The target is a PAS domain-containing protein from Rhodospirillales.

Target sequence: MPNYDYASSLIDFSDAPDEILRVLKIWQDHKPAQGNPYKNEIDPLRYRKHLGRFCVVEIQKNPLDFIYRLDGTEISSSSNEDLRGKSILDGTPSEIYQEHFEEFKITFEAGIPQIWKIFYKELETCHYLRLILPFAQNNAAPEDSPSYFMTYCYSLLSPEGHFEASRHSTSNI

Starting minibinder sequence: MTDAEIRAEIDRDIADFLKRLAKTNPERAAALRALFEESAADAKRKGQSEELLRHLVTTVIMMFERR

This is the structural model for those sequences.
């Protein structure tokens, strides 16, 4: 049985790098007084300085699932996968993406922004923060569960949070 | 695809997208043109590959058109 040494935990926003806090502030500035920002606030011009590390995820319910709709350039290059249009559970290796699913489920149930600190060893070591930002369906009531996530990843393995392309992605050239 | 071929595809995709957008939202088209120009300049300064720039351009177009 493969052992990826997977570990993840929630961290406090007081421990987050300034870049994460700047992304959170954009989200906060565009939420209603009650509830989460609406889907139509997912706007690339608003988040333009951070786009390579963003993904957009649609939340399906009954059964719960998380479908990647957009995948940031740094994320797809470092993971050697493009999951656009696919469930998070279709990611490889499946054991790692099952752990990611659980983190998304916990954040869905919380319904508020959360930061996950994630470590695992696959072919290469991965150590990063994932900010998960909930968005509501347009015109949803404030108490409704989120319908979308925007995620932002920040690598702890490089000085400015950048992800480097995987050696295994050379087959994509 | 060579880097030159990738860049030509990027420029074509940007031009096509901005032409479509300008028909209904010319102010946003101008803002997105500036974003794409800055992104290309930044990629060049950082030595990033044309494939990474293409993925960024594709992502932005998809994010905007899926609103």
């Amino acid at each position: 049985m493969p052992n990826y040494d997977y570990a993840s935990s929630l961290i406090d926003f007081s421990d987050a790098p300034d870049e994460i806090l700047r992304v959170l502030k954009i989200w906060q500035d565009h939420k209603p007084a009650q509830g989460n920002p609406y889907k139509n606030e997912i706007d690339p011009l608003r988040y333009r300085k951070h786009l390579g590390r963003f993904c957009v995820v649609e939340i399906q319910k009954n059964p719960l699932d998380f479908i990647y709709r957009l995948d940031g350039t740094e994320i797809s290059s470092s993971s050697n996968e493009d999951l656009r249009g696919k469930s998070i559970l279709d990611g490889t290796p499946s054991e790692i993406y099952q752990e990611h699913f659980e983190e998304f489920k916990i954040t869905f149930e919380a319904g508020i922004p959360q930061i996950w600190k994630i470590f695992y060893k696959e072919l290469e070591t991965c150590h990063y923060l994932r900010l998960i930002l909930p968005f509501a369906q347009n015109n949803a009531a404030p108490e409704d569960s989120p319908s979308y996530f925007m995620t932002y990843c920040y690598s702890l393995l490089s000085p400015e949070g950048h992800f480097e392309a995987s050696r295994h992605s050379t087959s994509n050239i | 695809m060579t880097d030159a071929e990738i860049r030509a595809e990027i420029d074509r995709d940007i031009a096509d997208f901005l032409k479509r957008l300008a028909k209904t939202n010319p102010e946003r088209a101008a803002a997105l043109r500036a974003l794409f120009e800055e992104s290309a300049a930044d990629a060049k300064r950082k030595g990033q590959s044309e494939e990474l720039l293409r993925h960024l351009v594709t992502t932005v177009i998809m994010m905007f058109e899926r609103r």

All structures and outcomes here are computed rather than measured, so every statement about binding is a prediction drawn from a modelled interface.

## Mutant 1: R66L

R66 lies in helix 3 of the starting binder, which cannot be placed reliably on the target, so its contacts are unknown. With R66L the modelled interface improves, and this mutant becomes the parent, the design on which further mutations are made. L66 rests against target K39 and forms a backbone hydrogen bond to it. Leucine probably suits this spot because it can lie along the lysine's hydrocarbon stem without bringing a second positive charge.

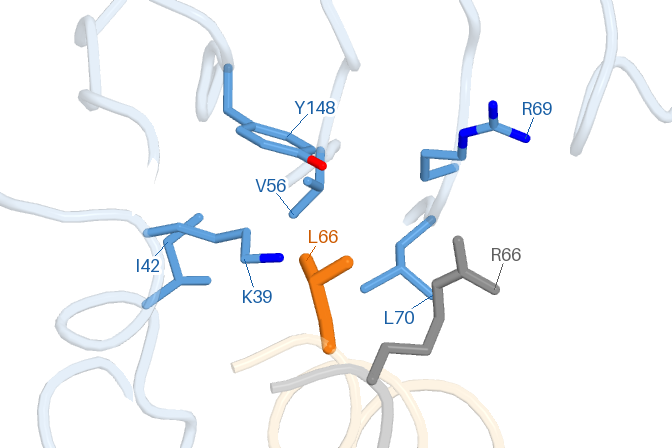
R66L, with the old side chain in gray, the new one in orange and target residues, including K39, V56 and L70, in blue. Throughout, dashed lines are the polar contacts of just the one model drawn; the discussion ignores those that don't recur across predictions.

## Mutant 2: A31I/M63F

In the parent, A31 in helix 2 touches target L45, and M63 in helix 3 sits among target P44, L51 and L70. The double mutant is predicted to bind more weakly and has no reliable placement. A rigid ring may fit this hydrophobic patch less well than flexible methionine, although the added bulk at 31 could equally be responsible.

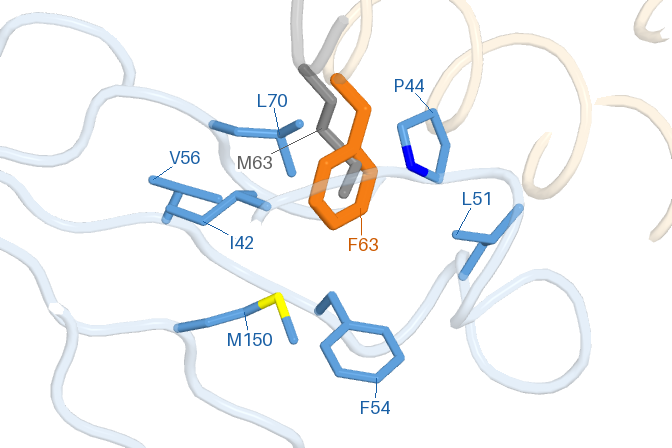
M63F among target P44, L51, F54 and L70.

## Mutant 3: H55E/L66V

H55 in helix 3 hydrogen-bonds to target D71 and touches target T73, S76 and R84, while L66 meets target K39. Replacing both weakens the modelled interaction and leaves the binding geometry uncertain. Glutamate may be repelled by the aspartate, and valine may reach too little of the lysine, but the effects cannot be separated.

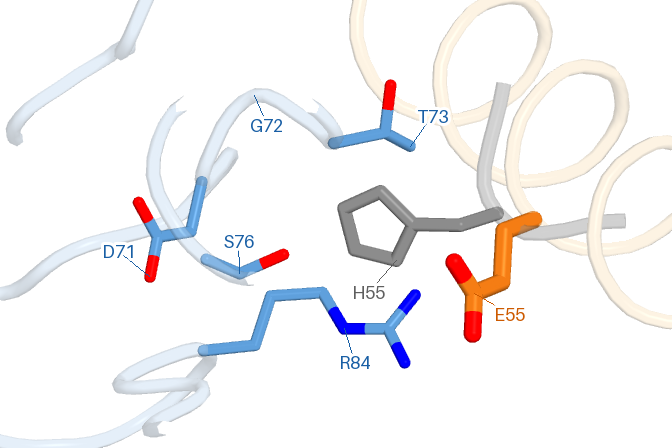
H55E near target D71, T73, S76 and R84.

## Mutant 4: E38P

E38 in helix 2 forms a salt bridge with target R48. The proline mutant is expected to be a weaker binder, and its contacts cannot be assigned. Proline removes the negative charge and tends to disrupt helices, and either effect could account for the loss.

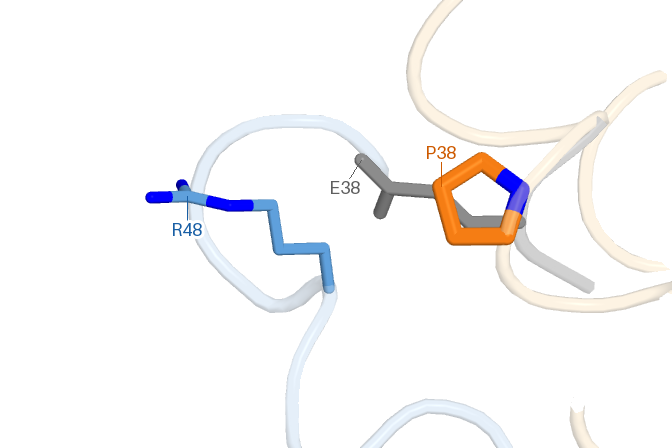
E38P beside target R48.

## Mutant 5: M62I

M62 in helix 3 lies against target L70. With isoleucine there, predicted binding is about the same, and the parent is kept. I62 touches target R84 instead, binder T59 picks up target L70, and binder H55 loses its hydrogen bonds to target D71. These gains and losses may offset one another.

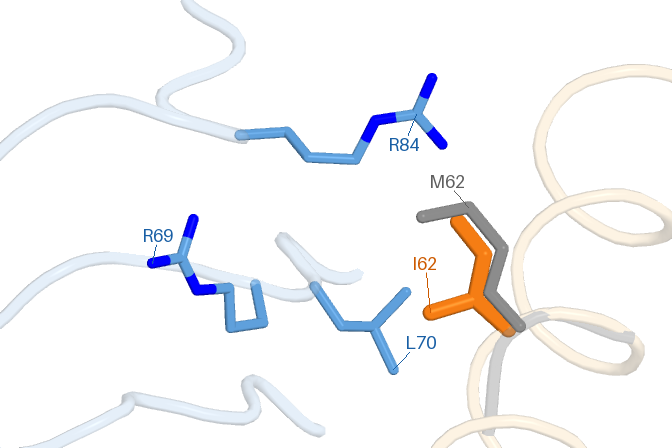
M62I with target R69, L70 and R84.

## Mutant 6: L66G

This mutation removes the side chain that rests on target K39. The modelled interface deteriorates, and no dependable arrangement of the complex emerges. Glycine could still make a backbone hydrogen bond, so the likelier costs are lost hydrophobic contact and a less stable helix end.

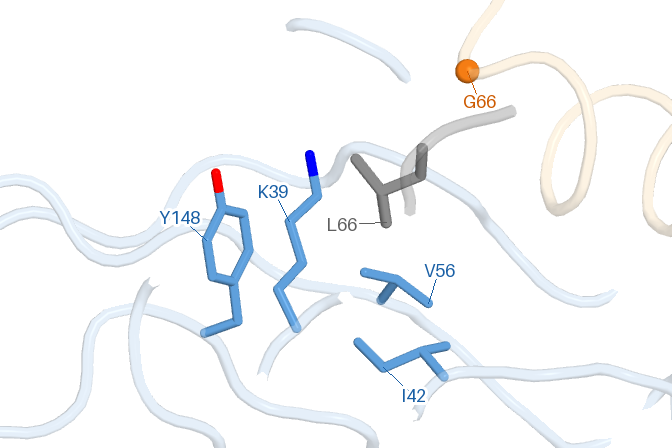
L66G with target K39, I42, V56 and Y148.

## Mutant 7: H55I/M63V

Both mutations put β-branched residues into helix 3, where H55 bonds to target D71 and M63 contacts target P44, L51 and L70. The mutant is predicted to bind far more weakly, with no trustworthy placement. Losing polar contacts while shortening a hydrophobic anchor could explain this, though each mutation's share is unknown.

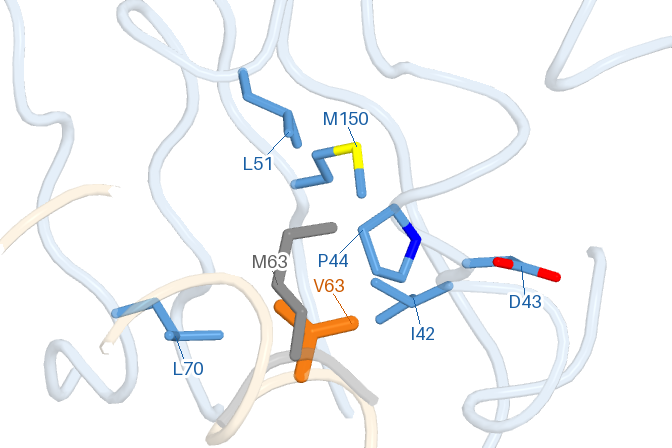
M63V among target I42, P44, L51 and L70.

## Mutant 8: M62W/R67N

M62 touches target L70, and the binder's terminal R67 lies against target N40 and I42, with hydrogen bonds to target N40 and N138. The modelled interaction gets weaker, and the new contacts are unresolved. Tryptophan may be too bulky, or asparagine too short to stand in for arginine.

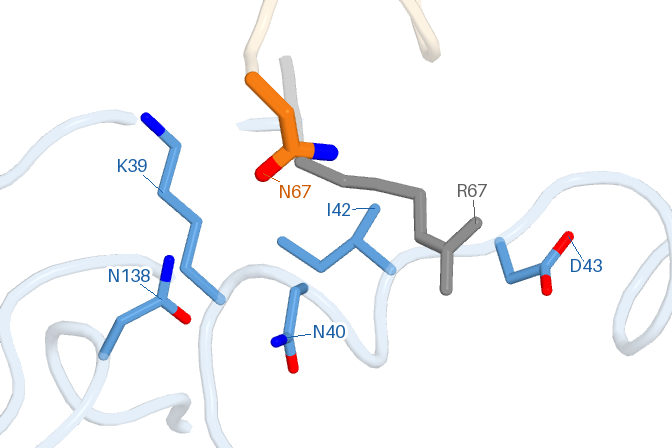
R67N near target N40, I42, D43 and N138.

## Mutant 9: M62V

Valine shortens the side chain facing target L70. Predicted binding hardly changes, so the parent stays. V62 still reaches that leucine, now joined by binder T59, while binder H55 loses a hydrogen bond to target D71. Methionine's full length appears unnecessary here.

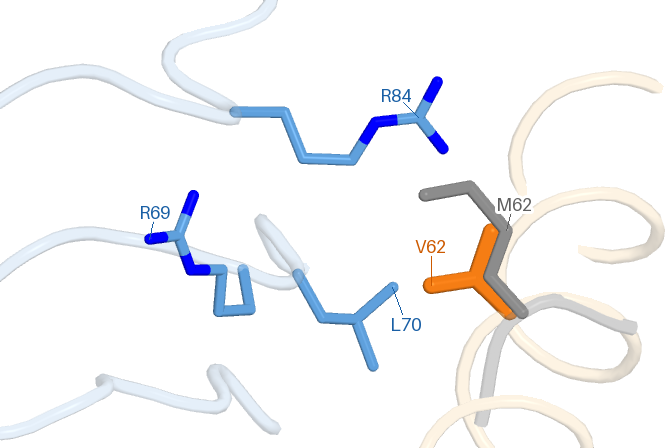
M62V with target R69, L70 and R84.

## Mutant 10: S39T/V60F

S39 in helix 2 makes no lasting contact with the target, while V60 in helix 3 touches target P44. This mutant is expected to be a stronger binder and becomes the parent. F60 spans target P44, L45 and L51, whereas T39 still has no steady partner. The binder shifts: its L52 and H55 gain contacts, while its R28, A31 and L35 lose theirs with target D43 or L45. Wider hydrophobic coverage at 60 is a plausible cause, but neither mutation is tested alone.

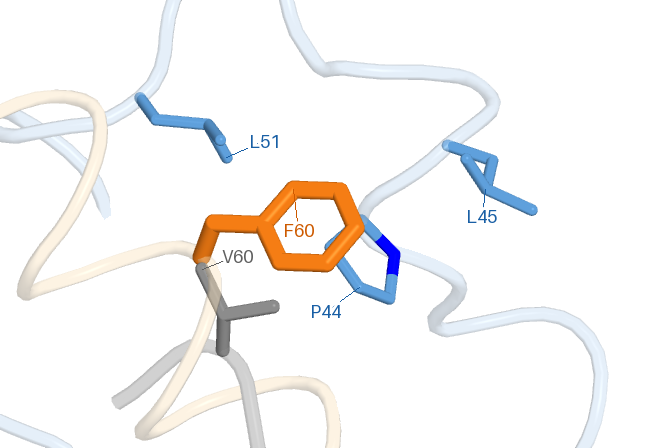
V60F against target P44, L45 and L51.

## Mutant 11: M62R

In the new parent, M62 still contacts target L70. With arginine in its place, the modelled interface deteriorates. R62 keeps the leucine contact but brings its positive charge close to target R84, and repulsion probably contributes in this setting, where no salt bridge offsets it.

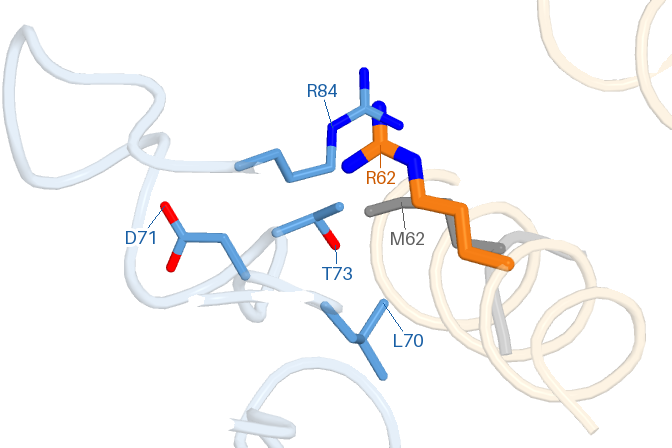
M62R near target L70, D71, T73 and R84.

## Mutant 12: F60I/R67E

F60 covers target P44, L45 and L51, while R67 only grazes target N40, I42, D43 and P44. The double mutant is predicted to bind more weakly. I60 retains target P44 and L51, E67 touches target N40, and helix 2 regains contacts as binder L52 and H55 lose some. A negative charge near target D43 may be unfavorable, but this pair alone cannot establish that.

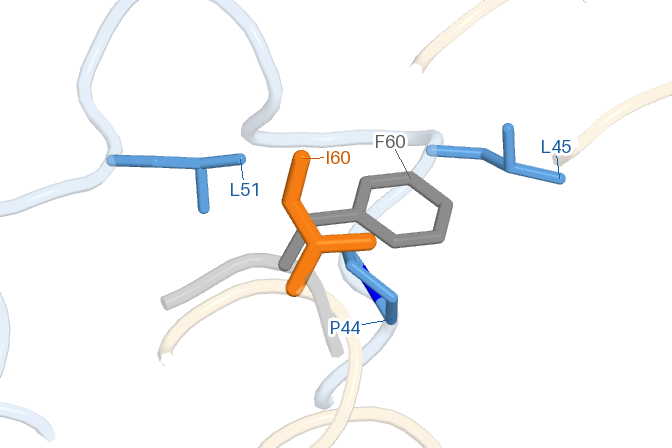
F60I, from the double mutant, with target P44, L45 and L51.

## Mutant 13: F60I

Isoleucine again replaces the ring lying on target P44, L45 and L51, this time with binder R67 retained. The modelled interaction gets much stronger, making this the parent. I60 contacts target P44 and L51, binder R28 recovers its salt bridge to target D43, and binder A31 returns to target L45. The smaller side chain seems to fill the patch while letting helix 2 settle alongside. The comparison also points to R67E as the liability in mutant 12.

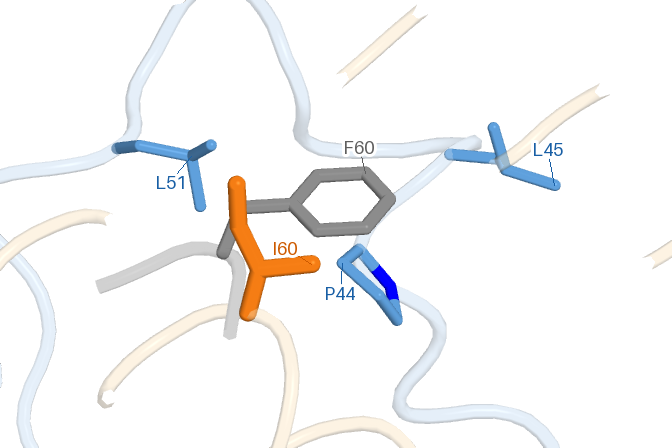
F60I alone, with target P44, L45 and L51.

## Mutant 14: L52I

L52, early in helix 3, leans on target E74. Its isomer isoleucine is expected to give a weaker binder. I52 has no persistent target contact, and binder H55 loses hydrogen bonds to target G72 and S76. Branching next to the backbone may disturb the seating of this histidine, one helical turn away.

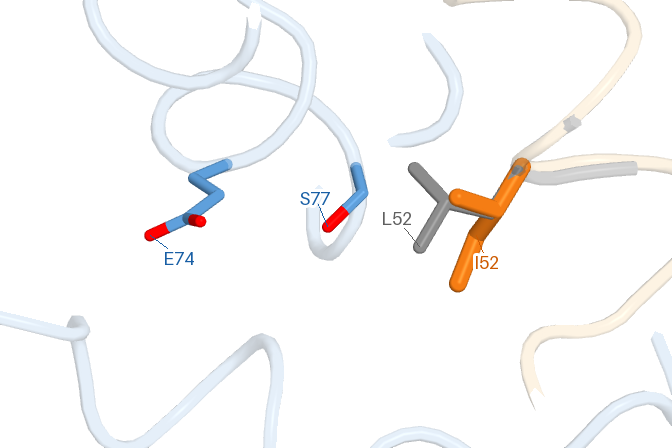
L52I near target E74 and S77.

## Mutant 15: M62R/F64H

In helix 3, M62 now touches target L70 and R84, and F64 touches target P44. With both replaced, the modelled interface improves, and the pair is carried forward. R62 keeps both contacts and, though still near the charge of target R84, forms a salt bridge with target D82. H64 only brushes target P44, and binder M63 gains target F54. The salt bridge may explain the contrast with mutant 11, but positions 60 and 64 also differ, so arginine cannot take sole credit.

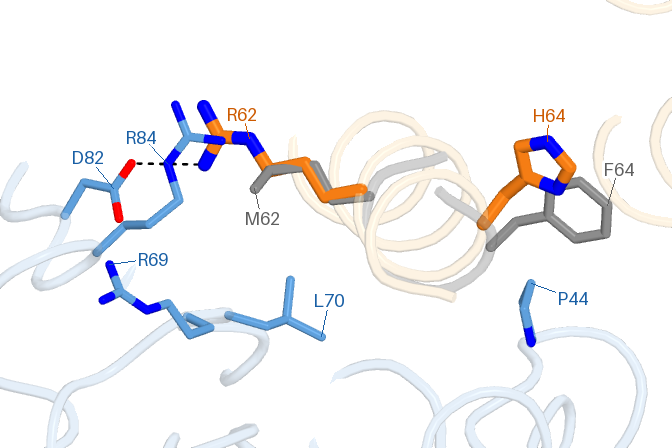
M62R/F64H with target P44, L70, D82 and R84.

## Mutant 16: L52M

Methionine replaces the leucine that meets target E74. The modelled interface is about as good as before, and the parent is retained. M52 touches target E74 and S77, but the extra contact with this polar surface apparently adds little.

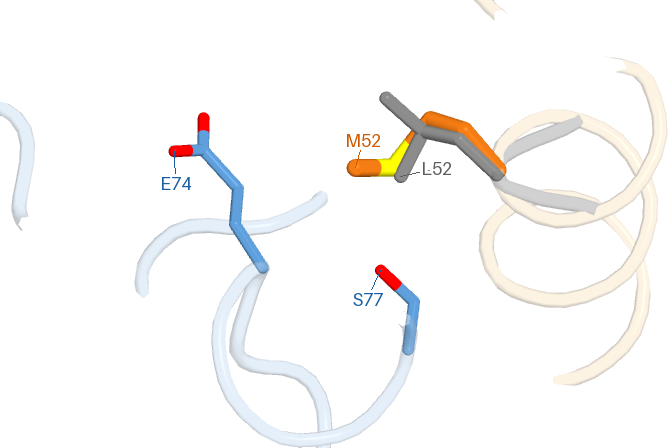
L52M near target E74 and S77.

## Mutant 17: L52S

Serine puts a small polar group in place of the same leucine on target E74. Predicted binding is essentially unchanged, and the parent stands. S52 scarcely reaches the glutamate, suggesting that this contact is dispensable and that isoleucine's cost arises from its shape.

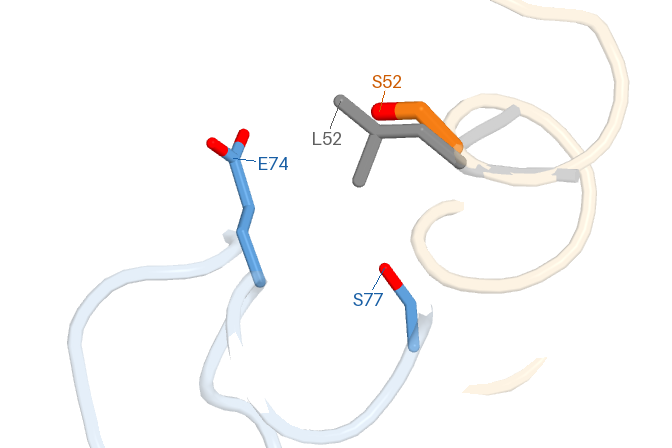
L52S near target E74 and S77.

## What the target asks of a binder

The best design is mutant 15, which carries S39T/V60I/M62R/F64H/R66L and is predicted to bind far more tightly than the start, with a confidently modelled interface.

Final sequence: MTDAEIRAEIDRDIADFLKRLAKTNPERAAALRALFEETAADAKRKGQSEELLRHLVTTIIRMHELR

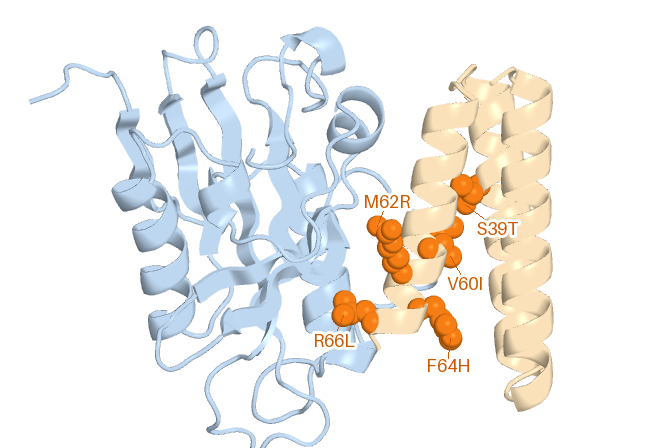
The final complex, with the target in pale blue, the binder in pale orange and side chains that differ from the start as orange spheres.

The predictions favor a largely aliphatic face on binder helix 3. L56, T59, I60 and M63 cover the target patch formed by P44, L51, F54 and L70, with isoleucine preferred to phenylalanine at 60. Leucine at 66 lies on target V56 and R69 and makes a backbone hydrogen bond to target K39. From helix 2, A31, L32 and L35 gather around target L45.

Around this core, the models favor complementary polar groups. Binder R28 and R67 pair with target D43, binder E38 pairs with target R48, and binder H55 hydrogen-bonds to the backbone of target G72 and T73. Position 62 tolerates medium-sized hydrophobic residues, and arginine seems to suit it when it can reach target D82. Position 52 accepts leucine, methionine or serine.

The predictions disfavor proline at 38, isoleucine at 52, glycine or arginine at 66, and glutamate at 67. They also favor keeping H55 and M63, although that evidence comes only from double mutants.